The starting design is an antibody Fv modelled against HicA, the toxin of a bacterial toxin-antitoxin pair. All structures here are computed, and every verdict on binding is a prediction from a modelled interface, not a measurement.

Target sequence: MSARKHRHTLETIFAHPVSTNLDWKAVEHLVEYLGFEIEITKNNHAKIKAEDGSEVVVILPHHGSAIQSKDEVMKLRHFLEAQGIAPDSFEK

Starting design: VH: QVQLVQSGAEVKKPGASVKVSCKAFGYTFIKYIIHWVRQAPGQGLEWVGWIVPNTGRTNYAQKFQGRVTMTRDTSISTAYMELSRLRSDDTAVYYCARFNLNYFALDIWGQGTMVTVSS VL: DIQMTQSPSSVSASVGDRVTIACRASESTSNEVNWYQQRPGKAPQLLIYATDVLMSGVPSRFSGSGSGTDFTLTINSLQPEDFATYYCQQLHKGRLTFGGGTKLEIK

Residues are numbered sequentially along each chain, not by an antibody scheme, and "heavy" and "light" always mark binder residues. In CDR-H3, heavy Phe104 lies against the target's helical residues Ala3, His6, Arg7, Tyr33 and Leu34, while heavy Leu101 meets the target loop at Ile85 and Ala86. Heavy Tyr32 and Asn102 hydrogen-bond to target Asp88, and CDR-H2 covers the area around target Glu51, Asp52 and Gln83. Light Glu32 sits by the target's N-terminus, and CDR-L3 runs alongside target Tyr33.

Each round is compared with the reference, the best design so far, which at first is the starting design.

Round 1. What happens with tryptophan in place of heavy Phe104?

Prediction: The variant is a far poorer predicted binder, and phenylalanine stays. Its ring fits among target Ala3, His6, Arg7, Tyr33 and Leu34, whereas the tryptophan variant cannot be placed reliably. The larger indole may be too bulky for this space between helices.

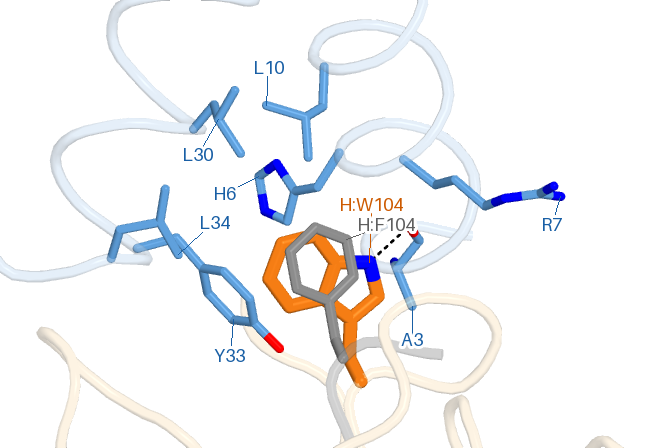
Tryptophan in place of heavy Phe104 near target His6, Arg7, Tyr33 and Leu34, with the old side chain gray, the new one orange and target residues blue. Here and below, any dashes link polar atoms that lie close in one sampled model; the text counts only contacts that most of the models share.

Round 2. How does the design fare with tyrosine in place of heavy Asn54, in CDR-H2?

Prediction: Predicted binding is about the same, so the reference stands. Asparagine only grazes target Glu81, while tyrosine rests against target Glu81 and Ala82. Covering more of this patch appears to bring little net benefit.

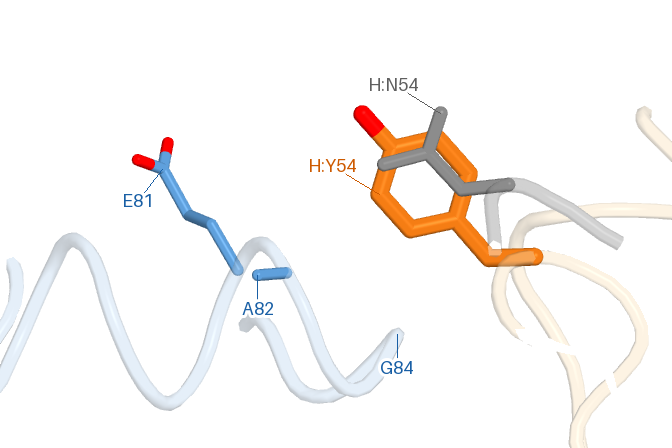
Tyrosine in place of heavy Asn54, with target Glu81, Ala82 and Gly84.

Round 3. What comes of methionine in place of heavy Phe104?

Prediction: This is a poorer predicted binder and is set aside. Methionine keeps the contacts with target Ala3, His6 and Tyr33 but gives up Arg7 and Leu34. Elsewhere, light Glu32 picks up target Met1, heavy Arg57 leaves target Asp52, and light Arg95 loses its salt bridge to target Glu51. A flexible chain probably fills the site less completely than a flat ring, even though both are hydrophobic.

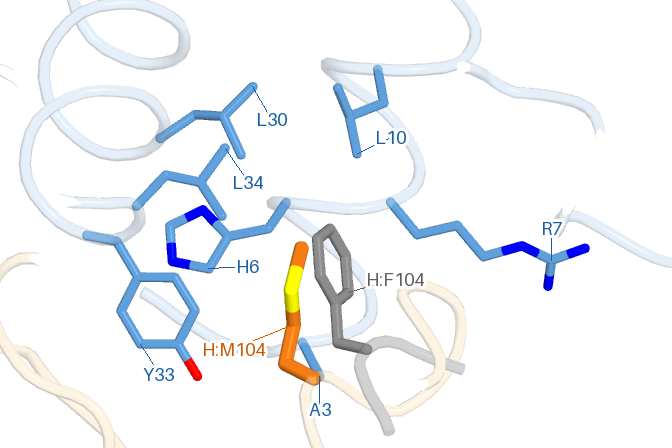
Methionine in place of heavy Phe104, among target Ala3, His6, Arg7, Tyr33 and Leu34.

Round 4. What is the effect of lysine in place of heavy Arg57, in CDR-H2?

Prediction: Lysine makes a poorer predicted binder and is not kept. Arginine lies against target Asp52 and Gln83 and hydrogen-bonds to the latter. The lysine variant has no dependable modelled position, so the cause is uncertain, but keeping the positive charge is evidently not enough.

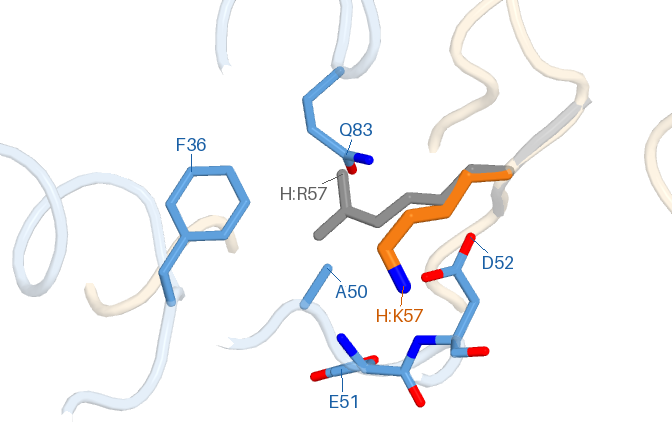
Lysine in place of heavy Arg57, overlaid on the reference pose near target Glu51, Asp52 and Gln83.

Round 5. What about serine in place of heavy Arg57?

Prediction: The two are comparable predicted binders, and arginine remains. Serine still touches target Asp52 but no longer reaches Gln83, while heavy Tyr32 gains a hydrogen bond to the backbone of target Asp88. Arginine's hold on target Gln83 seems either dispensable or offset by that gain.

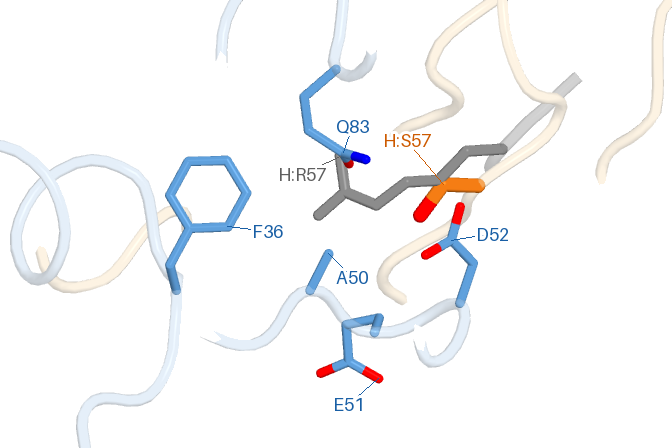
Serine in place of heavy Arg57, with target Phe36, Asp52 and Gln83.

Round 6. What follows from aspartate in place of light Val53, in CDR-L2?

Prediction: The result is a better predicted binder and becomes the reference. Valine has no lasting contact with the target, whereas aspartate forms a salt bridge with Arg4 on the target's first helix. The gain plausibly comes from giving an idle position a charge opposite to that of its neighbour across the interface.

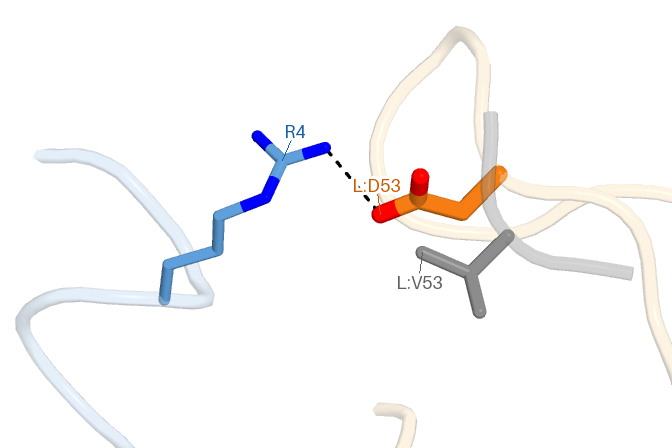
Aspartate in place of light Val53, beside target Arg4.

Round 7. How does glutamate in place of heavy Phe104 compare?

Prediction: It gives a far poorer predicted binder and is dropped. In the current reference, phenylalanine contacts target Leu10 as well as Ala3, His6, Arg7, Tyr33 and Leu34. With glutamate, no trustworthy arrangement emerges. Burying a carboxylate in such a nonpolar site is likely to be costly, even with target Arg7 nearby.

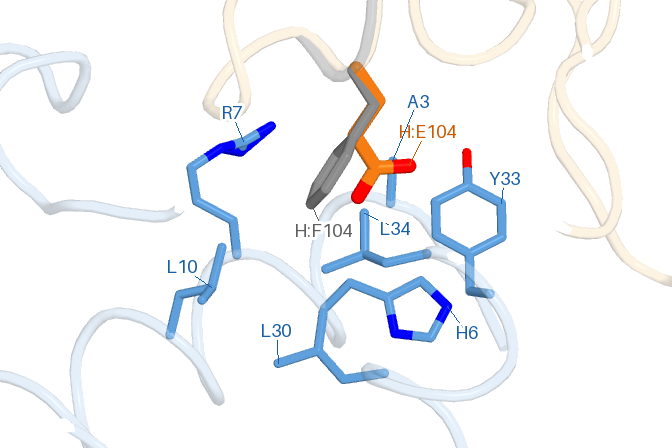
Glutamate in place of heavy Phe104, overlaid on the reference pose among target Arg7, Leu10, Tyr33 and Leu34.

Round 8. What happens with valine in place of heavy Leu101, in CDR-H3?

Prediction: Valine yields a far better predicted binder and is carried forward with light Asp53. Leucine in the reference touches target Leu10 and Ile85, and valine adds Ala86 to these. Hydrogen bonds also form from heavy Tyr32 to target Asp88 and from heavy Asn54 to the backbone of target Ala82. Meanwhile, heavy Arg57 loses its packing against target Gln83, and heavy Asn59 its hydrogen bond to target Glu51. The shorter, beta-branched side chain may let the heavy loops settle more snugly along this stretch of the target.

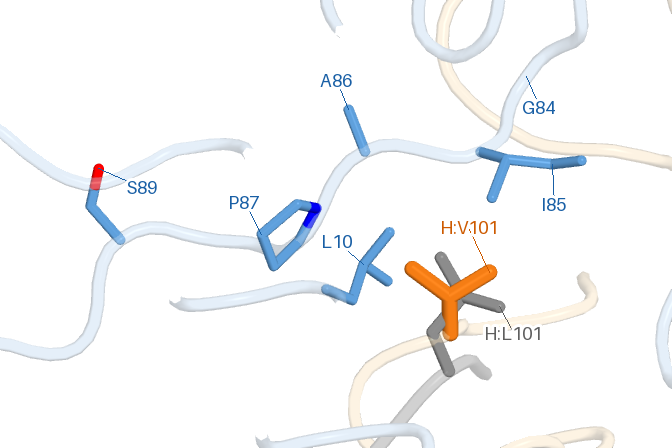
Valine in place of heavy Leu101, with target Leu10, Ile85 and Ala86.

Round 9. What is the effect of asparagine in place of heavy Thr58, in CDR-H2?

Prediction: The variant is neither a better nor a poorer predicted binder, so threonine stays. Both residues merely brush target Glu51, which leaves this polar exchange little to act on.

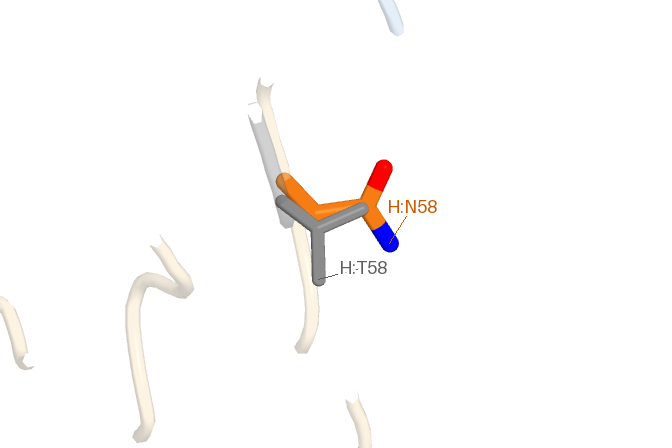
Asparagine in place of heavy Thr58, with no target residue close enough to draw.

Round 10. And what about tyrosine in place of heavy Thr58?

Prediction: It is a similar predicted binder, and the reference holds. Even this large ring, like threonine, scarcely reaches target Glu51, although heavy Arg57 regains its packing against target Gln83. The position appears too peripheral for side-chain size to matter much.

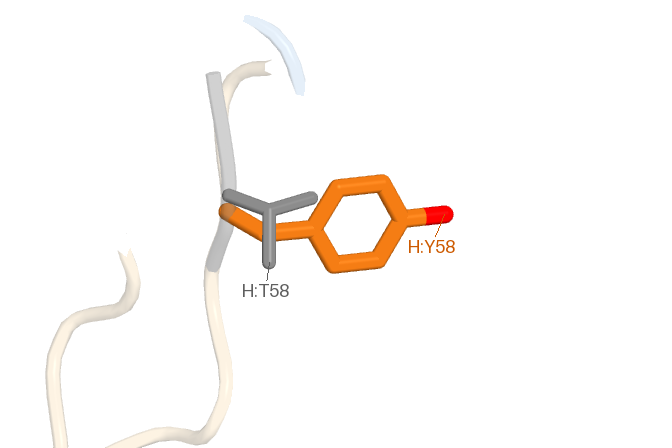
Tyrosine in place of heavy Thr58, with no target residue near enough to show.

Round 11. How does serine in place of heavy Arg57 fare now that light Asp53 and heavy Val101 are present?

Prediction: Predicted binding is again about level, and arginine is retained. Here arginine lies against target Phe36, Ala50 and Asp52 and hydrogen-bonds to Gln83, while serine keeps only target Asp52. Its neighbours may compensate, since heavy Trp50 now leans on target Glu51 and heavy Asn59 hydrogen-bonds to it.

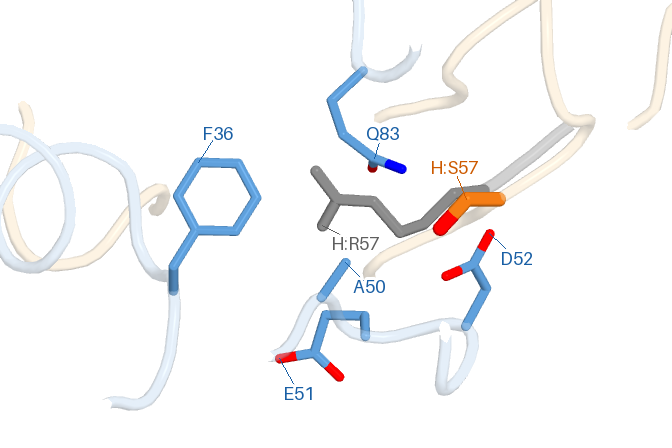
Serine in place of heavy Arg57, near target Phe36, Ala50, Asp52 and Gln83.

Round 12. What comes of glutamate in place of light Gly94, in CDR-L3?

Prediction: A far poorer predicted binder results, so glycine stays. Glycine makes a backbone-to-backbone hydrogen bond with target Tyr33, and the glutamate variant cannot be positioned with confidence. So close an approach may leave no room for a side chain, or the loop may need glycine's backbone freedom. Repulsion from target Glu51 is another possibility.

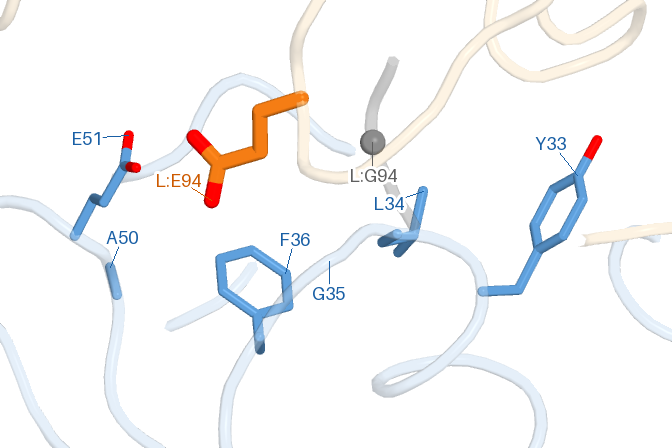
Glutamate in place of light Gly94, overlaid on the reference pose by target Tyr33, Gly35 and Glu51.

Round 13. What follows from isoleucine in place of light Asp52, in CDR-L2?

Prediction: The design is about as good a predicted binder as before, and the change is not adopted. Aspartate forms a salt bridge with target Arg4, which isoleucine hardly touches, and heavy Phe99 gains contact with target Leu34. With light Asp53 still next door, this charge may be redundant.

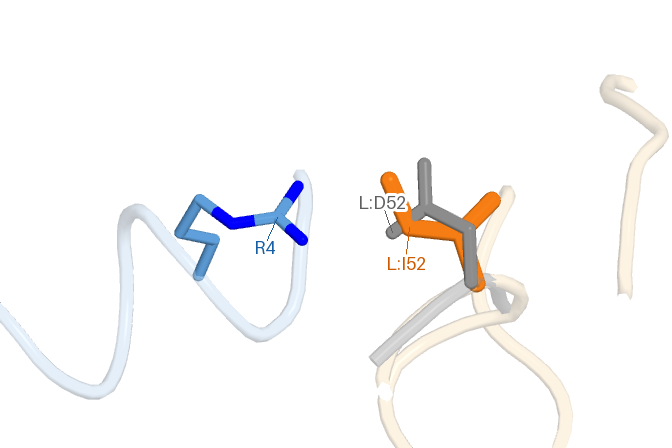
Isoleucine in place of light Asp52, beside target Arg4.

Round 14. How does lysine in place of heavy Val52, in CDR-H2, compare?

Prediction: This variant is a far poorer predicted binder and is discarded. Valine simply rests on target Gln83. Lysine keeps that contact, hydrogen-bonds to the same residue and forms a salt bridge with target Glu51. In addition, heavy Asn54 bonds to the backbone of target Glu81, light Ser30 meets target Tyr33, and heavy Arg57 gains a salt bridge to target Asp52 while leaving Ala50. These mostly added contacts do not explain the outcome, though confining a long, charged chain may carry a hidden cost.

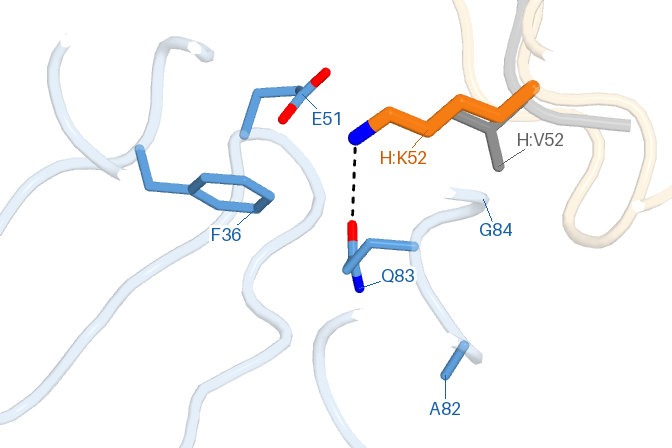
Lysine in place of heavy Val52, with target Phe36, Glu51 and Gln83.

Round 15. What is the effect of aspartate in place of light Glu32, in CDR-L1?

Prediction: Aspartate makes a better predicted binder and joins the reference. Both acids sit against target Ser2 and Ala3 and hydrogen-bond to the Ala3 backbone. The differences lie elsewhere: light Ser30 gains a backbone-to-backbone hydrogen bond with target Met1, and heavy Phe99 meets target Leu34. Being one methylene shorter, aspartate may draw the target's N-terminus closer.

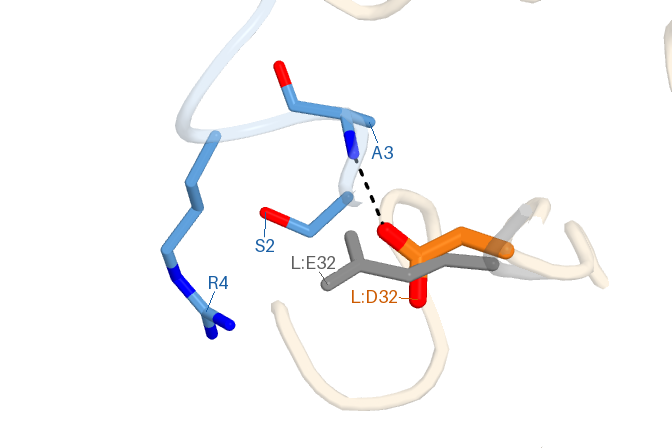
Aspartate in place of light Glu32, with target Ser2, Ala3 and Arg4.

Round 16. What happens with phenylalanine in place of heavy Tyr32, in CDR-H1?

Prediction: Predicted binding is essentially unchanged, and tyrosine stays. The ring still lies on target Asp88, but without the hydroxyl its hydrogen bond is gone. Heavy Asn100 also loses its hydrogen bond to that residue, and heavy Asn102 loses both its packing there and its bond to the backbone. These polar links may be worth little because water can replace them.

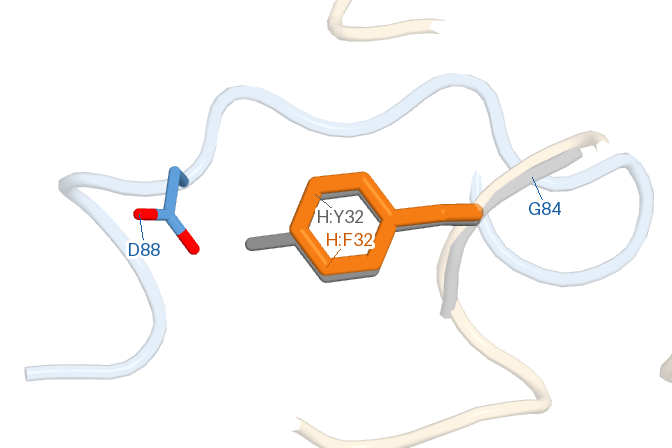
Phenylalanine in place of heavy Tyr32, near target Gly84 and Asp88.

Round 17. What comes of tyrosine in place of heavy Arg57?

Prediction: With tyrosine the design is a poorer predicted binder, so the reference is unchanged. The ring lies against target Glu51 and Asp52 and hydrogen-bonds to the Glu51 backbone, giving up arginine's contacts with target Phe36, Ala50 and Gln83. Serine sheds those without penalty, so a likelier cause is that the rigid ring shifts the fit. Consistent with this, heavy Asn102 loses its contact with target Pro87 and its bond to the backbone of target Asp88.

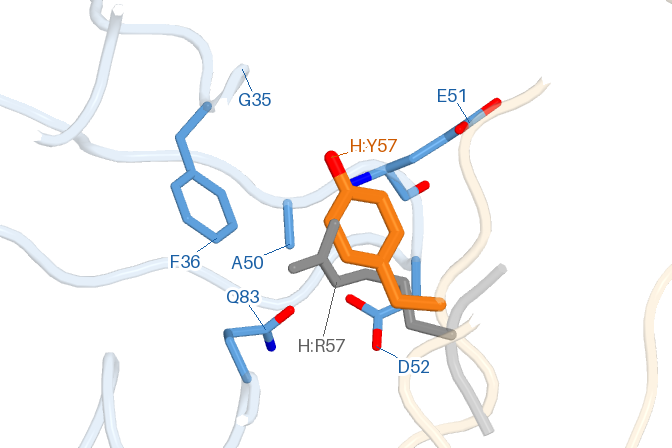
Tyrosine in place of heavy Arg57, with target Phe36, Glu51, Asp52 and Gln83.

Round 18. How does the design fare with methionine in place of heavy Thr55, in CDR-H2?

Prediction: It is a comparable predicted binder, and threonine remains. Threonine skims target Ala82 and Gln83, while methionine settles against Gln83. Extra contact with this polar residue seems to count for little.

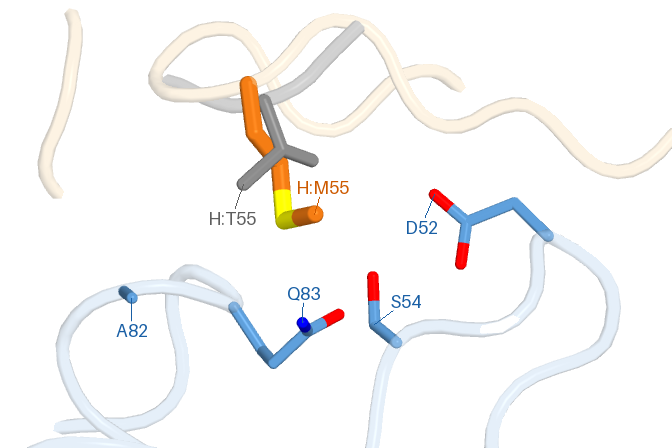
Methionine in place of heavy Thr55, near target Asp52, Ala82 and Gln83.

The best design overall comes from round 15 and is a far better predicted binder than the start, with a confidently modelled interface. It carries aspartate in place of light Val53, valine in place of heavy Leu101 and aspartate in place of light Glu32.

Final design: VH: QVQLVQSGAEVKKPGASVKVSCKAFGYTFIKYIIHWVRQAPGQGLEWVGWIVPNTGRTNYAQKFQGRVTMTRDTSISTAYMELSRLRSDDTAVYYCARFNVNYFALDIWGQGTMVTVSS VL: DIQMTQSPSSVSASVGDRVTIACRASESTSNDVNWYQQRPGKAPQLLIYATDDLMSGVPSRFSGSGSGTDFTLTINSLQPEDFATYYCQQLHKGRLTFGGGTKLEIK

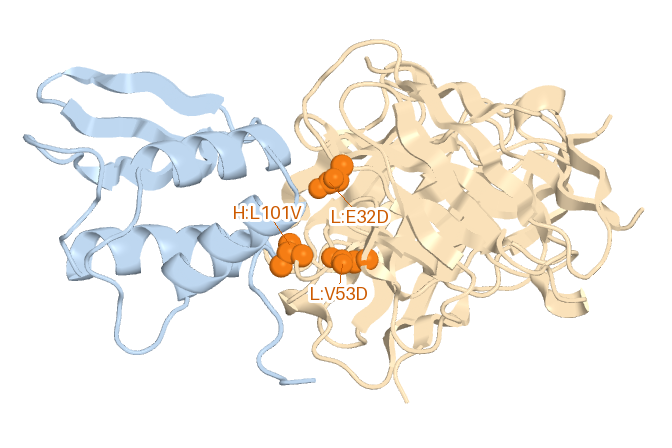
The whole final complex, with the target pale blue, the binder pale orange and the side chains that differ from the start as orange spheres.

Against HicA, the predictions favor a closely fitted nonpolar core. Heavy position 104 suits phenylalanine, lodged between the target helices bearing Leu10 and Tyr33, and heavy 101 suits compact valine against target Leu10, Ile85 and Ala86. Glycine at light 94 preserves the backbone pairing with target Tyr33, and valine at heavy 52 fits against target Gln83. Near the target's N-terminus they favor short acidic side chains: aspartate at light 53 facing target Arg4, and at light 32 facing target Ser2 and Ala3.

The predictions are largely indifferent to the changes tried at heavy 32, 54, 55 and 58 and at light 52, and they accept arginine or serine at heavy 57. They weigh against tryptophan, methionine or glutamate at heavy 104, lysine or tyrosine at heavy 57, lysine at heavy 52 and glutamate at light 94. On this surface, side-chain size and chemical match appear to be better guides to predicted binding than added contact alone.